# Nanobody swaps against the ribonuclease P protein component

The target was the ribonuclease P protein component from Vesicomyosocius okutanii subsp. Calyptogena okutanii.

Target sequence: MSFRLTRNLRVLKPFDYKTIFKHGKIIKGQYWQVLARKIDTPEPRLGLAISKKVHRLAIDRNKTKRIARETFRTHQNDLNHWEFIVMAEHSKPAKNSIMTNDLLHLFKKIITY

Starting nanobody, numbered sequentially along the chain: EVQLLESGGGEVQPGGSLRLSCAASGFTFSKAFLSWYRQAPGKQREWVSTILSNGTTYYAESVKGRFTISRDNAKNTLYLQMSSLRAEDTAVYYCAKLAVSYELQPIEFDSWGQGTLVTVKP

Co-folded model of the target and the binder:
Amino acid sequence: MSFRLTRNLRVLKPFDYKTIFKHGKIIKGQYWQVLARKIDTPEPRLGLAISKKVHRLAIDRNKTKRIARETFRTHQNDLNHWEFIVMAEHSKPAKNSIMTNDLLHLFKKIITY
Amino acid sequence: EVQLLESGGGEVQPGGSLRLSCAASGFTFSKAFLSWYRQAPGKQREWVSTILSNGTTYYAESVKGRFTISRDNAKNTLYLQMSSLRAEDTAVYYCAKLAVSYELQPIEFDSWGQGTLVTVKP
């Protein structure tokens, strides 16, 4: 049995926060706010900014993080050449499908801009 | 109307410290993304730091480790604690509120303060 190092879990380039805050785009939804920047490399990147100040309960934060990661992962082929910072809005988390659809709507608005 | 008022600037020796404040009104402060920018004489305005509504912070590389952005949602006030100040930090410092809407838009500021001057003297 061999162990593999999963390359998809490694970030080879750090986020360029200067560029995203200078040249990026922003949109909010009902449950999310998303900052986005087009990038020259094909692999999309995801950063999460979900804190105790928005969701005090750890279970709510973990649910929100999982939804964001899963939505990104399952649609990543459509997100090529983009990097995103995703944060939760100041609202209580809703059903997974509602939050997923809200975030997917924001991703689709970003990539068709 | 949105109002942003910076204060706390002044003259300081190299290596010194200053704390800038930005009193805000006319919007829901706790939900806003807020930034500090600075403009040195003859230069373009440059980004210094951003704090998101969730408290997450980001810094320009030139100030990382020396400057700390923070917010007090109860007092509707944004802060910039500056330490280890250098001559290149001399500038007018502006606080700004990022425009955020349900429509996708470039990062723009719908409000700026008037600025507060920071001078680092030899």
């Amino acid at each position: 049995m061999s162990f593999r190092l999963t390359r998809n879990l490694r970030v080879l380039k750090p986020f360029d926060y200067k560029t995203i805050f200078k040249h990026g785009k922003i949109i909010k939804g009902q449950y999310w706010q998303v900052l986005a920047r087009k990038i020259d490399t094909p692999e999309p990147r995801l950063g999460l900014a979900i804190s105790k100040k928005v969701h005090r309960l750890a279970i709510d934060r973990n649910k929100t993080k999982r939804i964001a990661r899963e939505t990104f992962r399952t649609h990543q082929n459509d997100l090529n050449h983009w990097e995103f910072i995703v944060m939760a809005e100041h609202s209580k988390p809703a059903k997974n499908s509602i939050m997923t659809n809200d975030l997917l709507h924001l991703f689709k608005k970003i990539i068709t801009y | 109307e949105v109002q942003l008022l910076e204060s706390g600037g002044g003259e300081v020796q190299p290596g010194g410290s200053l704390r800038l404040s930005c009193a805000a009104s006319g919007f829901t402060f706790s939900k806003a993304f807020l930034s500090w920018y600075r403009q040195a004489p003859g230069k373009q305005r440059e980004w210094v730091s951003t704090i998101l509504s969730n408290g997450t912070t980001y810094y320009a590389e030139s100030v990382k480790g020396r400057f700390t952005i923070s917010r007090d949602n109860a007092k509707n006030t944004l802060y910039l604690q500056m330490s280890s100040l250098r001559a290149e930090d001399t500038a007018v410092y502006y606080c700004a509120k990022l425009a955020v809407s349900y429509e996708l838009q470039p990062i723009e500021f719908d409000s700026w303060g008037q600025g507060t001057l920071v001078t680092v003297k030899p």

All structures and outcomes here were computed predictions, untested by experiment.

## Trial 1: L52F

With L52F, the binder was predicted to hold the target more tightly. Leu52, in CDR2, had rested against the target's Met87 alone, whereas Phe52 also reached Phe21 and Leu35. The broader ring probably covered more of this hydrophobic patch, where side chains from a helix and the strands meet. The swap entered the working design.

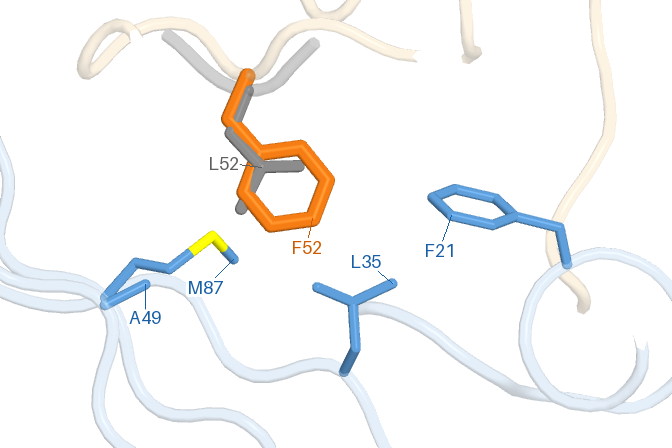
L52F, with the old side chain in gray, the new one in orange, and target residues Phe21, Leu35, Ala49 and Met87 in blue. Each close-up shows one of several predicted models, with close polar atoms joined by dashes; some don't hold up in repeat predictions, and the text doesn't count them.

## Trial 2: Q105D

Introduced into the binder, Q105D severely compromised the predicted affinity. Gln105, in CDR3, had formed a backbone-to-backbone hydrogen bond with the target's Ile26, but the variant could not be placed reliably on the target. Aspartate tends to disfavor extended strand geometry, so it may have unsettled this pairing. Gln105 was retained.

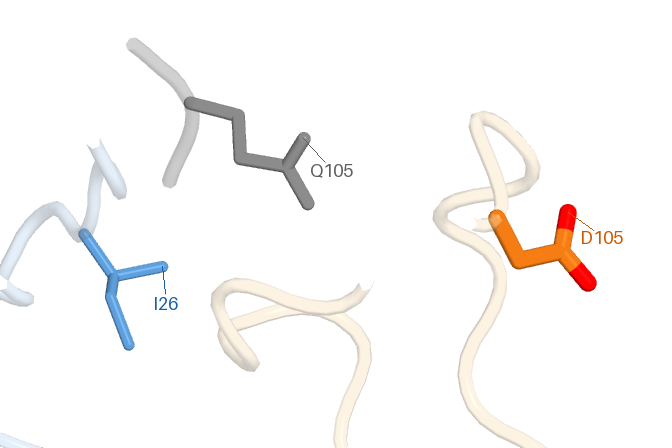
Q105D laid onto the earlier design's pose, beside target Ile26.

## Trial 3: V100I

V100I improved modelled binding over the working design. In CDR3, Val100 had lain against the target's Ile26 and Lys28. Ile100 kept both and reached Gln33, while the binder's Thr56 gained contact with target Ala49. Isoleucine adds one carbon while preserving valine's strand-friendly branching, which plausibly filled spare room. The swap was carried forward.

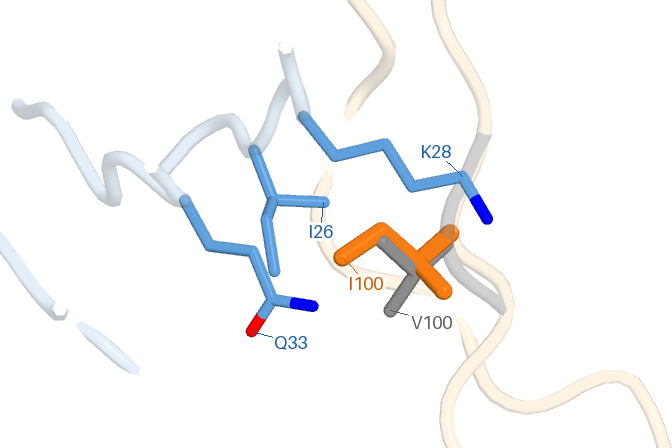
V100I with target residues Ile26, Lys28 and Gln33.

## Trial 4: S101T

With S101T, the binder was expected to bind less tightly. Both serine and threonine at this CDR3 position paired their backbone with that of the target's Lys28, and the variant even gained a salt bridge from binder Glu103 to target Lys109. These contacts did not explain the decline. The working design stayed as it was.

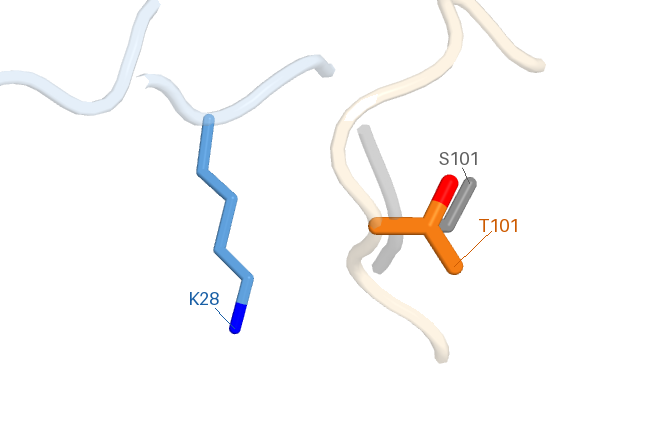
S101T next to target Lys28.

## Trial 5: S101E

Placing S101E in the binder gave a far lower computed affinity. Where Ser101 had made a backbone hydrogen bond to the target's Lys28, there was now no dependable arrangement of the complex to inspect. A negative charge might seem attractive near a lysine, but a backbone contact says little about where the side chain points. The swap was discarded.

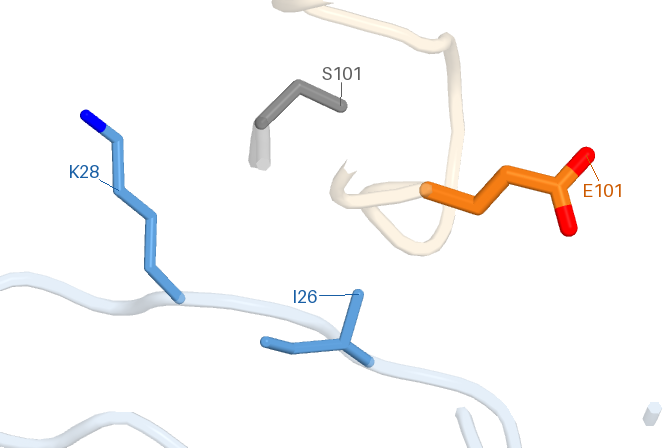
S101E overlaid on the earlier design's pose, with target Ile26 and Lys28.

## Trial 6: S101Y

Under S101Y, predicted binding deteriorated sharply against the working design. Ser101's pairing with target Lys28 again gave way to an uncertain placement. Since glutamate and tyrosine differ in charge but are both much larger than serine, limited room was a reasonable inference, consistent with threonine's milder penalty. Tyrosine was not kept.

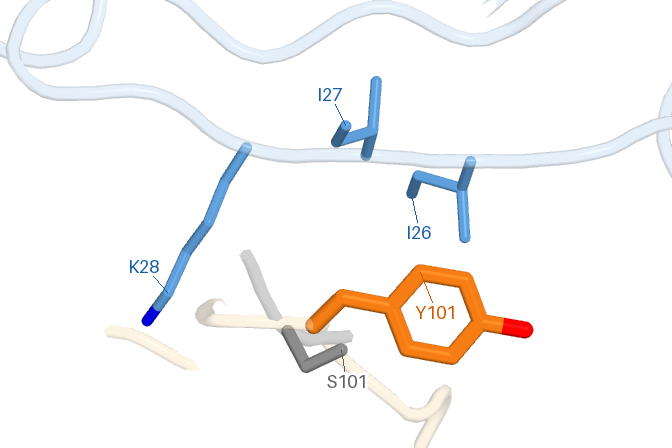
S101Y superimposed on the earlier design's pose, with target Ile26, Ile27 and Lys28.

## Trial 7: T56V/A99V/S101T

With T56V/A99V/S101T, the binder was predicted to grip the target more firmly. In CDR2, Thr56 had touched only the target's Ala49, while Val56, with a methyl in place of the hydroxyl, also met Ile50 and Ser51. Nearby, binder Tyr58 gained contact with target Ile85. In CDR3, position 99 still only grazed target Ile26, and position 101 kept its backbone bond to Lys28.

Better nonpolar packing around Val56 was a plausible explanation, but no single swap could be credited. All three entered the working design, including S101T, which had been unfavorable alone.

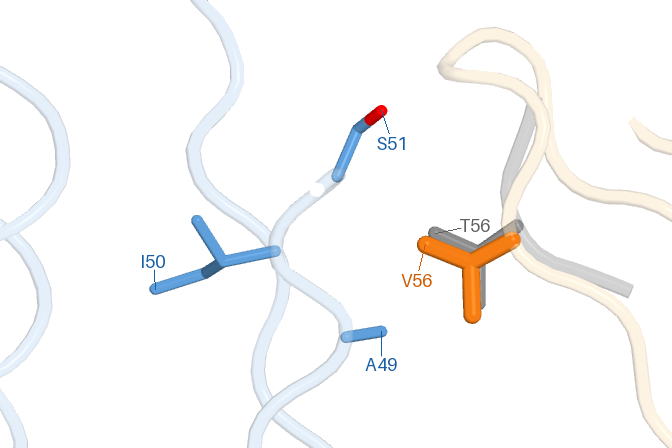
T56V with target residues Ala49, Ile50 and Ser51.

## Trial 8: Y102R

Introduced into the binder, Y102R left the predicted affinity about the same. Tyr102, in CDR3, had leaned on the target's Lys28 and Gly29. Arg102 kept only Lys28, while binder Glu103 formed a salt bridge with target Lys109. The changes may have offset each other, or the ring may have contributed little. Tyr102 remained.

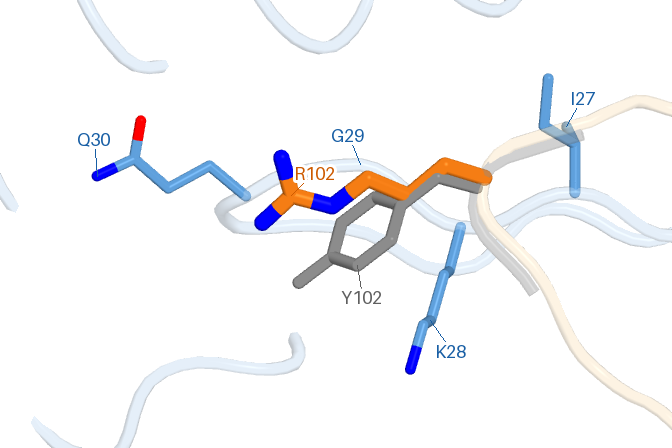
Y102R alongside target Ile27, Lys28, Gly29 and Gln30.

## Trial 9: V99Y

V99Y weakened modelled binding relative to the working design. Like valine, the much larger tyrosine only brushed the target's Ile26. Elsewhere, binder Ile107 gained contact with target Ile20, and binder Tyr58 lost target Ile85. The ring may have disturbed the seating of CDR3 without supplying useful packing of its own. It was not adopted.

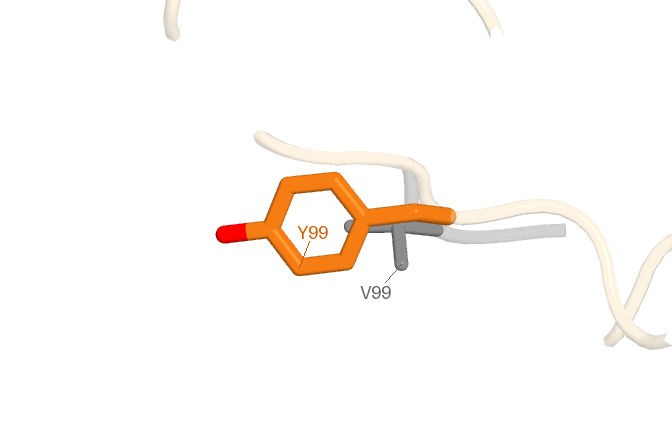
V99Y, with no target residue near enough to be drawn.

## Trial 10: L104V

With L104V, the binder was expected to bind more strongly. Leu104, in CDR3, had nestled among the target's Lys25, Ile27, Ile110 and Tyr113. Although smaller, Val104 kept them all and added Lys109. A compact, branched side chain may have fitted more closely between the target's strand and helix, while favoring an extended backbone. Val104 joined the working design.

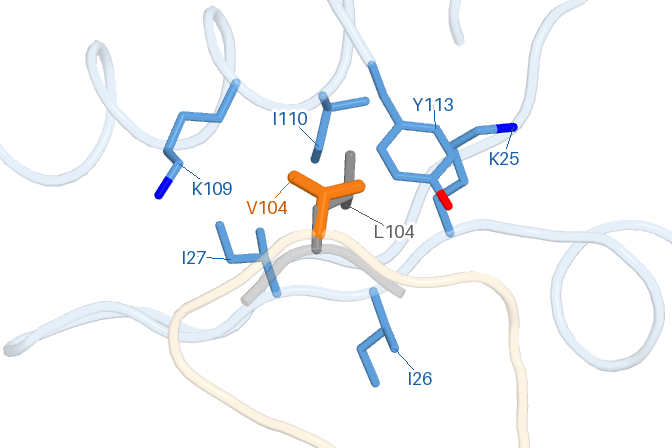
L104V among target Lys25, Ile26, Ile27, Lys109, Ile110 and Tyr113.

## Trial 11: F33Y

Putting F33Y into the binder reduced its computed affinity. In CDR1, Phe33 had contacted the target's Ile26, Gln33 and Met87. Tyrosine preserved these contacts and added a hydrogen bond to target Gln33, but binder Phe52 lost contact with target Ile85, and binder Asn54 with target Met87. Accommodating the hydroxyl perhaps cost more in CDR2 packing than the bond returned. Phe33 stayed.

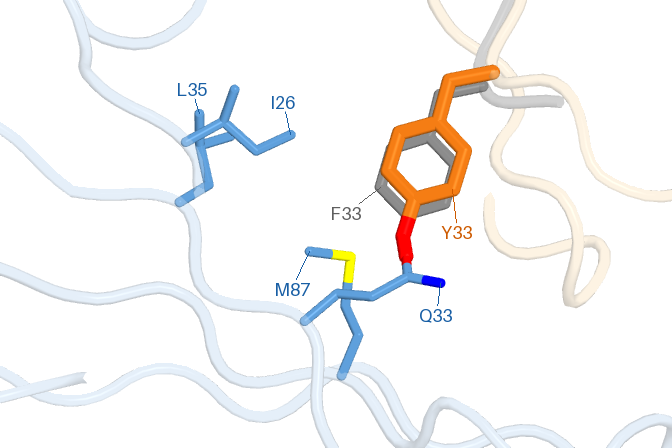
F33Y with target residues Ile26, Gln33, Leu35 and Met87.

## Trial 12: S53T

After S53T, predicted binding fell below that of the working design. Ser53, in CDR2, had only skimmed the target's Met87, whereas Thr53 hydrogen-bonded to target Gln33. The binder's Gln105 and Ile107 also gained packing. However, binder Phe33 lost target Gln33 and Met87, and binder Tyr37 lost its hydrogen bond to the backbone of target Phe21. The rearrangement apparently cost more than it gained, and the swap was dropped.

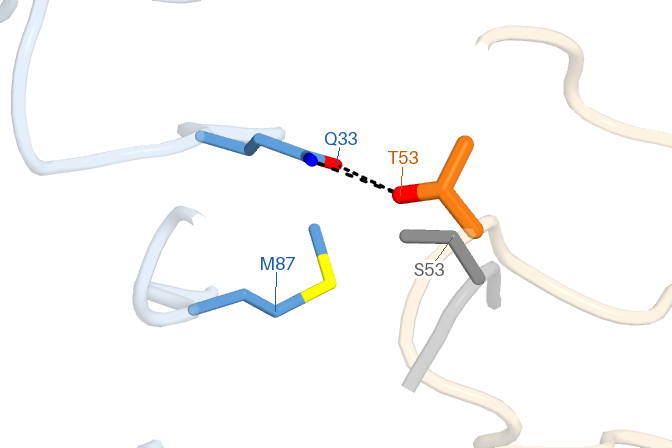
S53T near target Gln33 and Met87.

## Trial 13: I100W

With I100W, the binder was predicted to hold the target more loosely. Ile100 had by now been touching the target's Ile26, Ile27, Lys28 and Gln33. Trp100 added Val34 and Met87, and binder Gln105 gained packing against target Ile26. The wider reach did not account for the result, though the bulky indole may have strained a site that suited isoleucine. Ile100 was retained.

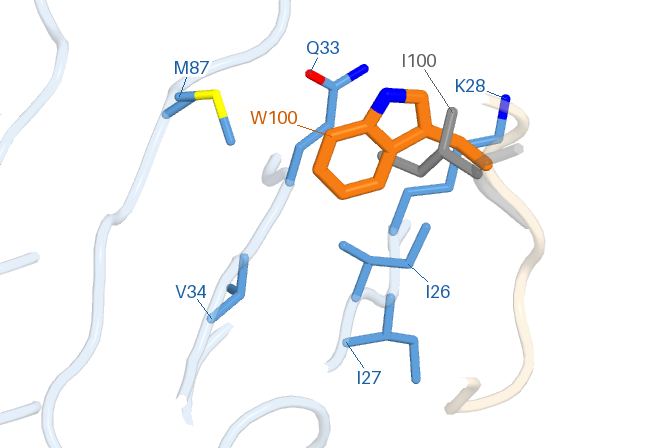
I100W with target Ile26, Ile27, Lys28, Gln33, Val34 and Met87.

## Trial 14: Y102K/Q105T

Introduced together, Y102K/Q105T roughly conserved the modelled affinity. Tyr102's packing against target Lys28 and Gly29 gave way to glancing contacts between Lys102 and the target's Ile27, Lys28 and Lys109. Thr105 preserved glutamine's backbone bond to target Ile26. Threonine suits strands better than aspartate does, which fitted the idea that backbone geometry mattered at 105. Neither swap was carried forward.

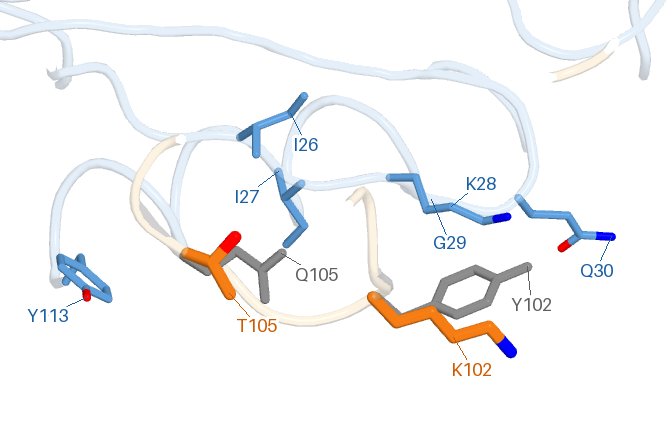
Y102K/Q105T with target Ile26, Ile27, Lys28, Gly29, Gln30 and Tyr113.

## Trial 15: N54S/T57A

N54S/T57A worsened predicted binding compared with the working design. In CDR2, Asn54 had hydrogen-bonded to the backbone of target Ala49, touched Val54 and Met87 of the target, and used its own backbone to bond to Ser51. The shorter Ser54 kept only that last bond. Position 57 made no lasting target contact in either form. Lost reach at 54 seemed the likelier cause, although this pair alone could not establish it. Both swaps were set aside.

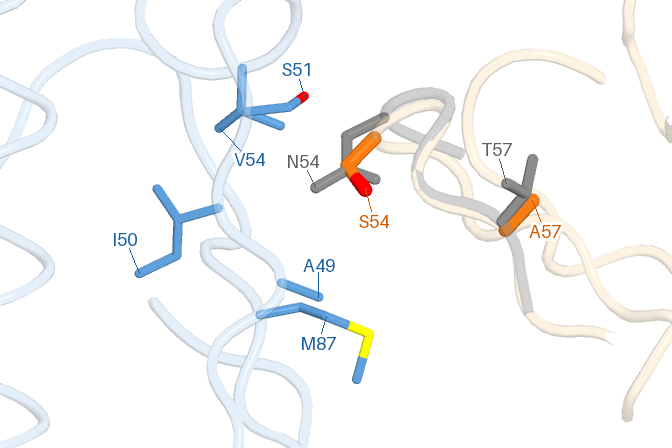
N54S/T57A with target Ala49, Ile50, Ser51, Val54 and Met87.

## Trial 16: T57A

With T57A alone, the binder was expected to bind much as before. Neither threonine nor alanine engaged the target consistently, and binder Ile100 lost contact with target Ile27 and Gln33 at no evident cost. This pointed to N54S as the main source of the previous decline. The working design kept Thr57.

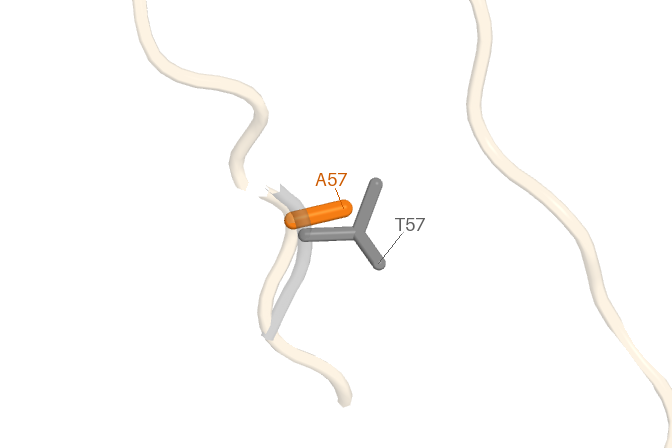
T57A, with no target residue close enough to appear.

## Trial 17: L98N/V99T

Introduced into the binder, L98N/V99T improved the predicted affinity. Leu98 had rested on the target's Ile26 and Val99 had grazed it, yet neither polar replacement made a persistent target contact. Elsewhere, binder Asn54 gained a hydrogen bond to target Gln33, Val56 reached target Met87, and Ile107 reached target Ile20. Binder Phe33 lost target Gln33 and Met87, and binder Tyr37 lost its bond to the backbone of target Phe21.

The same losses had accompanied the decline with S53T, so they did not by themselves decide the outcome. The pair perhaps acted indirectly by reseating the loops, and neither swap was tested alone. Both were kept.

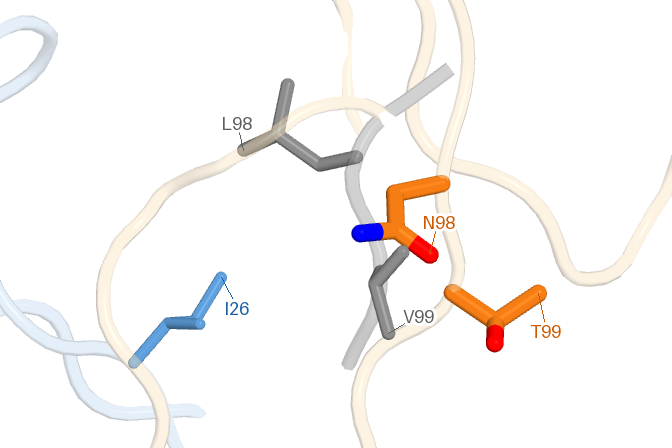
L98N/V99T beside target Ile26.

## What this target wants from a binder

The best design overall carried L52F/T56V/L98N/A99T/V100I/S101T/L104V relative to the start. It was predicted to bind far better than the starting nanobody, through a confidently modelled interface.

Final sequence: EVQLLESGGGEVQPGGSLRLSCAASGFTFSKAFLSWYRQAPGKQREWVSTIFSNGVTYYAESVKGRFTISRDNAKNTLYLQMSSLRAEDTAVYYCAKNTITYEVQPIEFDSWGQGTLVTVKP

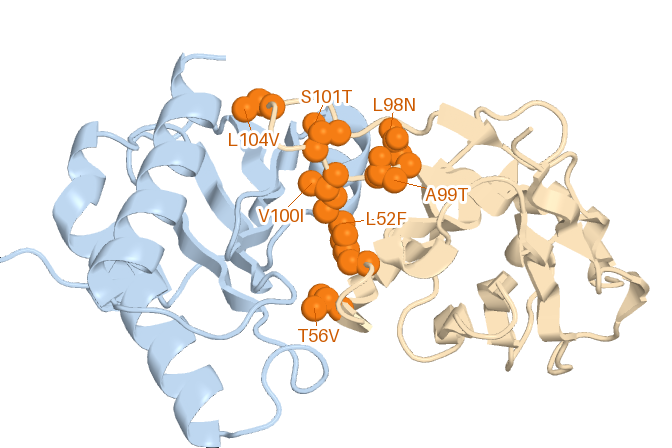
The whole final complex, with the target in pale blue, the binder in pale orange, and side chains that differ from the start as orange spheres.

The predictions favored a CDR3 running along the target's Gly24 to Lys28, secured by backbone hydrogen bonds from binder positions 101, 105 and 107. Position 101 needed a small residue, while 105 accepted glutamine or, in a paired swap, threonine. Moderately sized, branched hydrophobic side chains at Ile100, Val104 and the unvaried Ile107 supplied the packing. Position 102 was more permissive, and 98 and 99 could be polar when changed together.

The predictions also favored aromatic cover for the target's hydrophobic face, with binder Phe52 over Phe21, Leu35 and Met87, and the unvaried Trp47 and Tyr58 against target Tyr17 and Phe21. Around these, the preferred binder had phenylalanine at 33, a hydrogen-bonding asparagine at 54 and, as part of a combined swap, valine at 56.

The strongest predicted penalties came from aspartate at 105 and glutamate or tyrosine at 101. Large aromatics at 99 or 100, tyrosine at 33 and threonine at 53 were also disfavored. Several of those variants added a contact or hydrogen bond, so a local gain was worth judging only alongside the fit of the whole interface.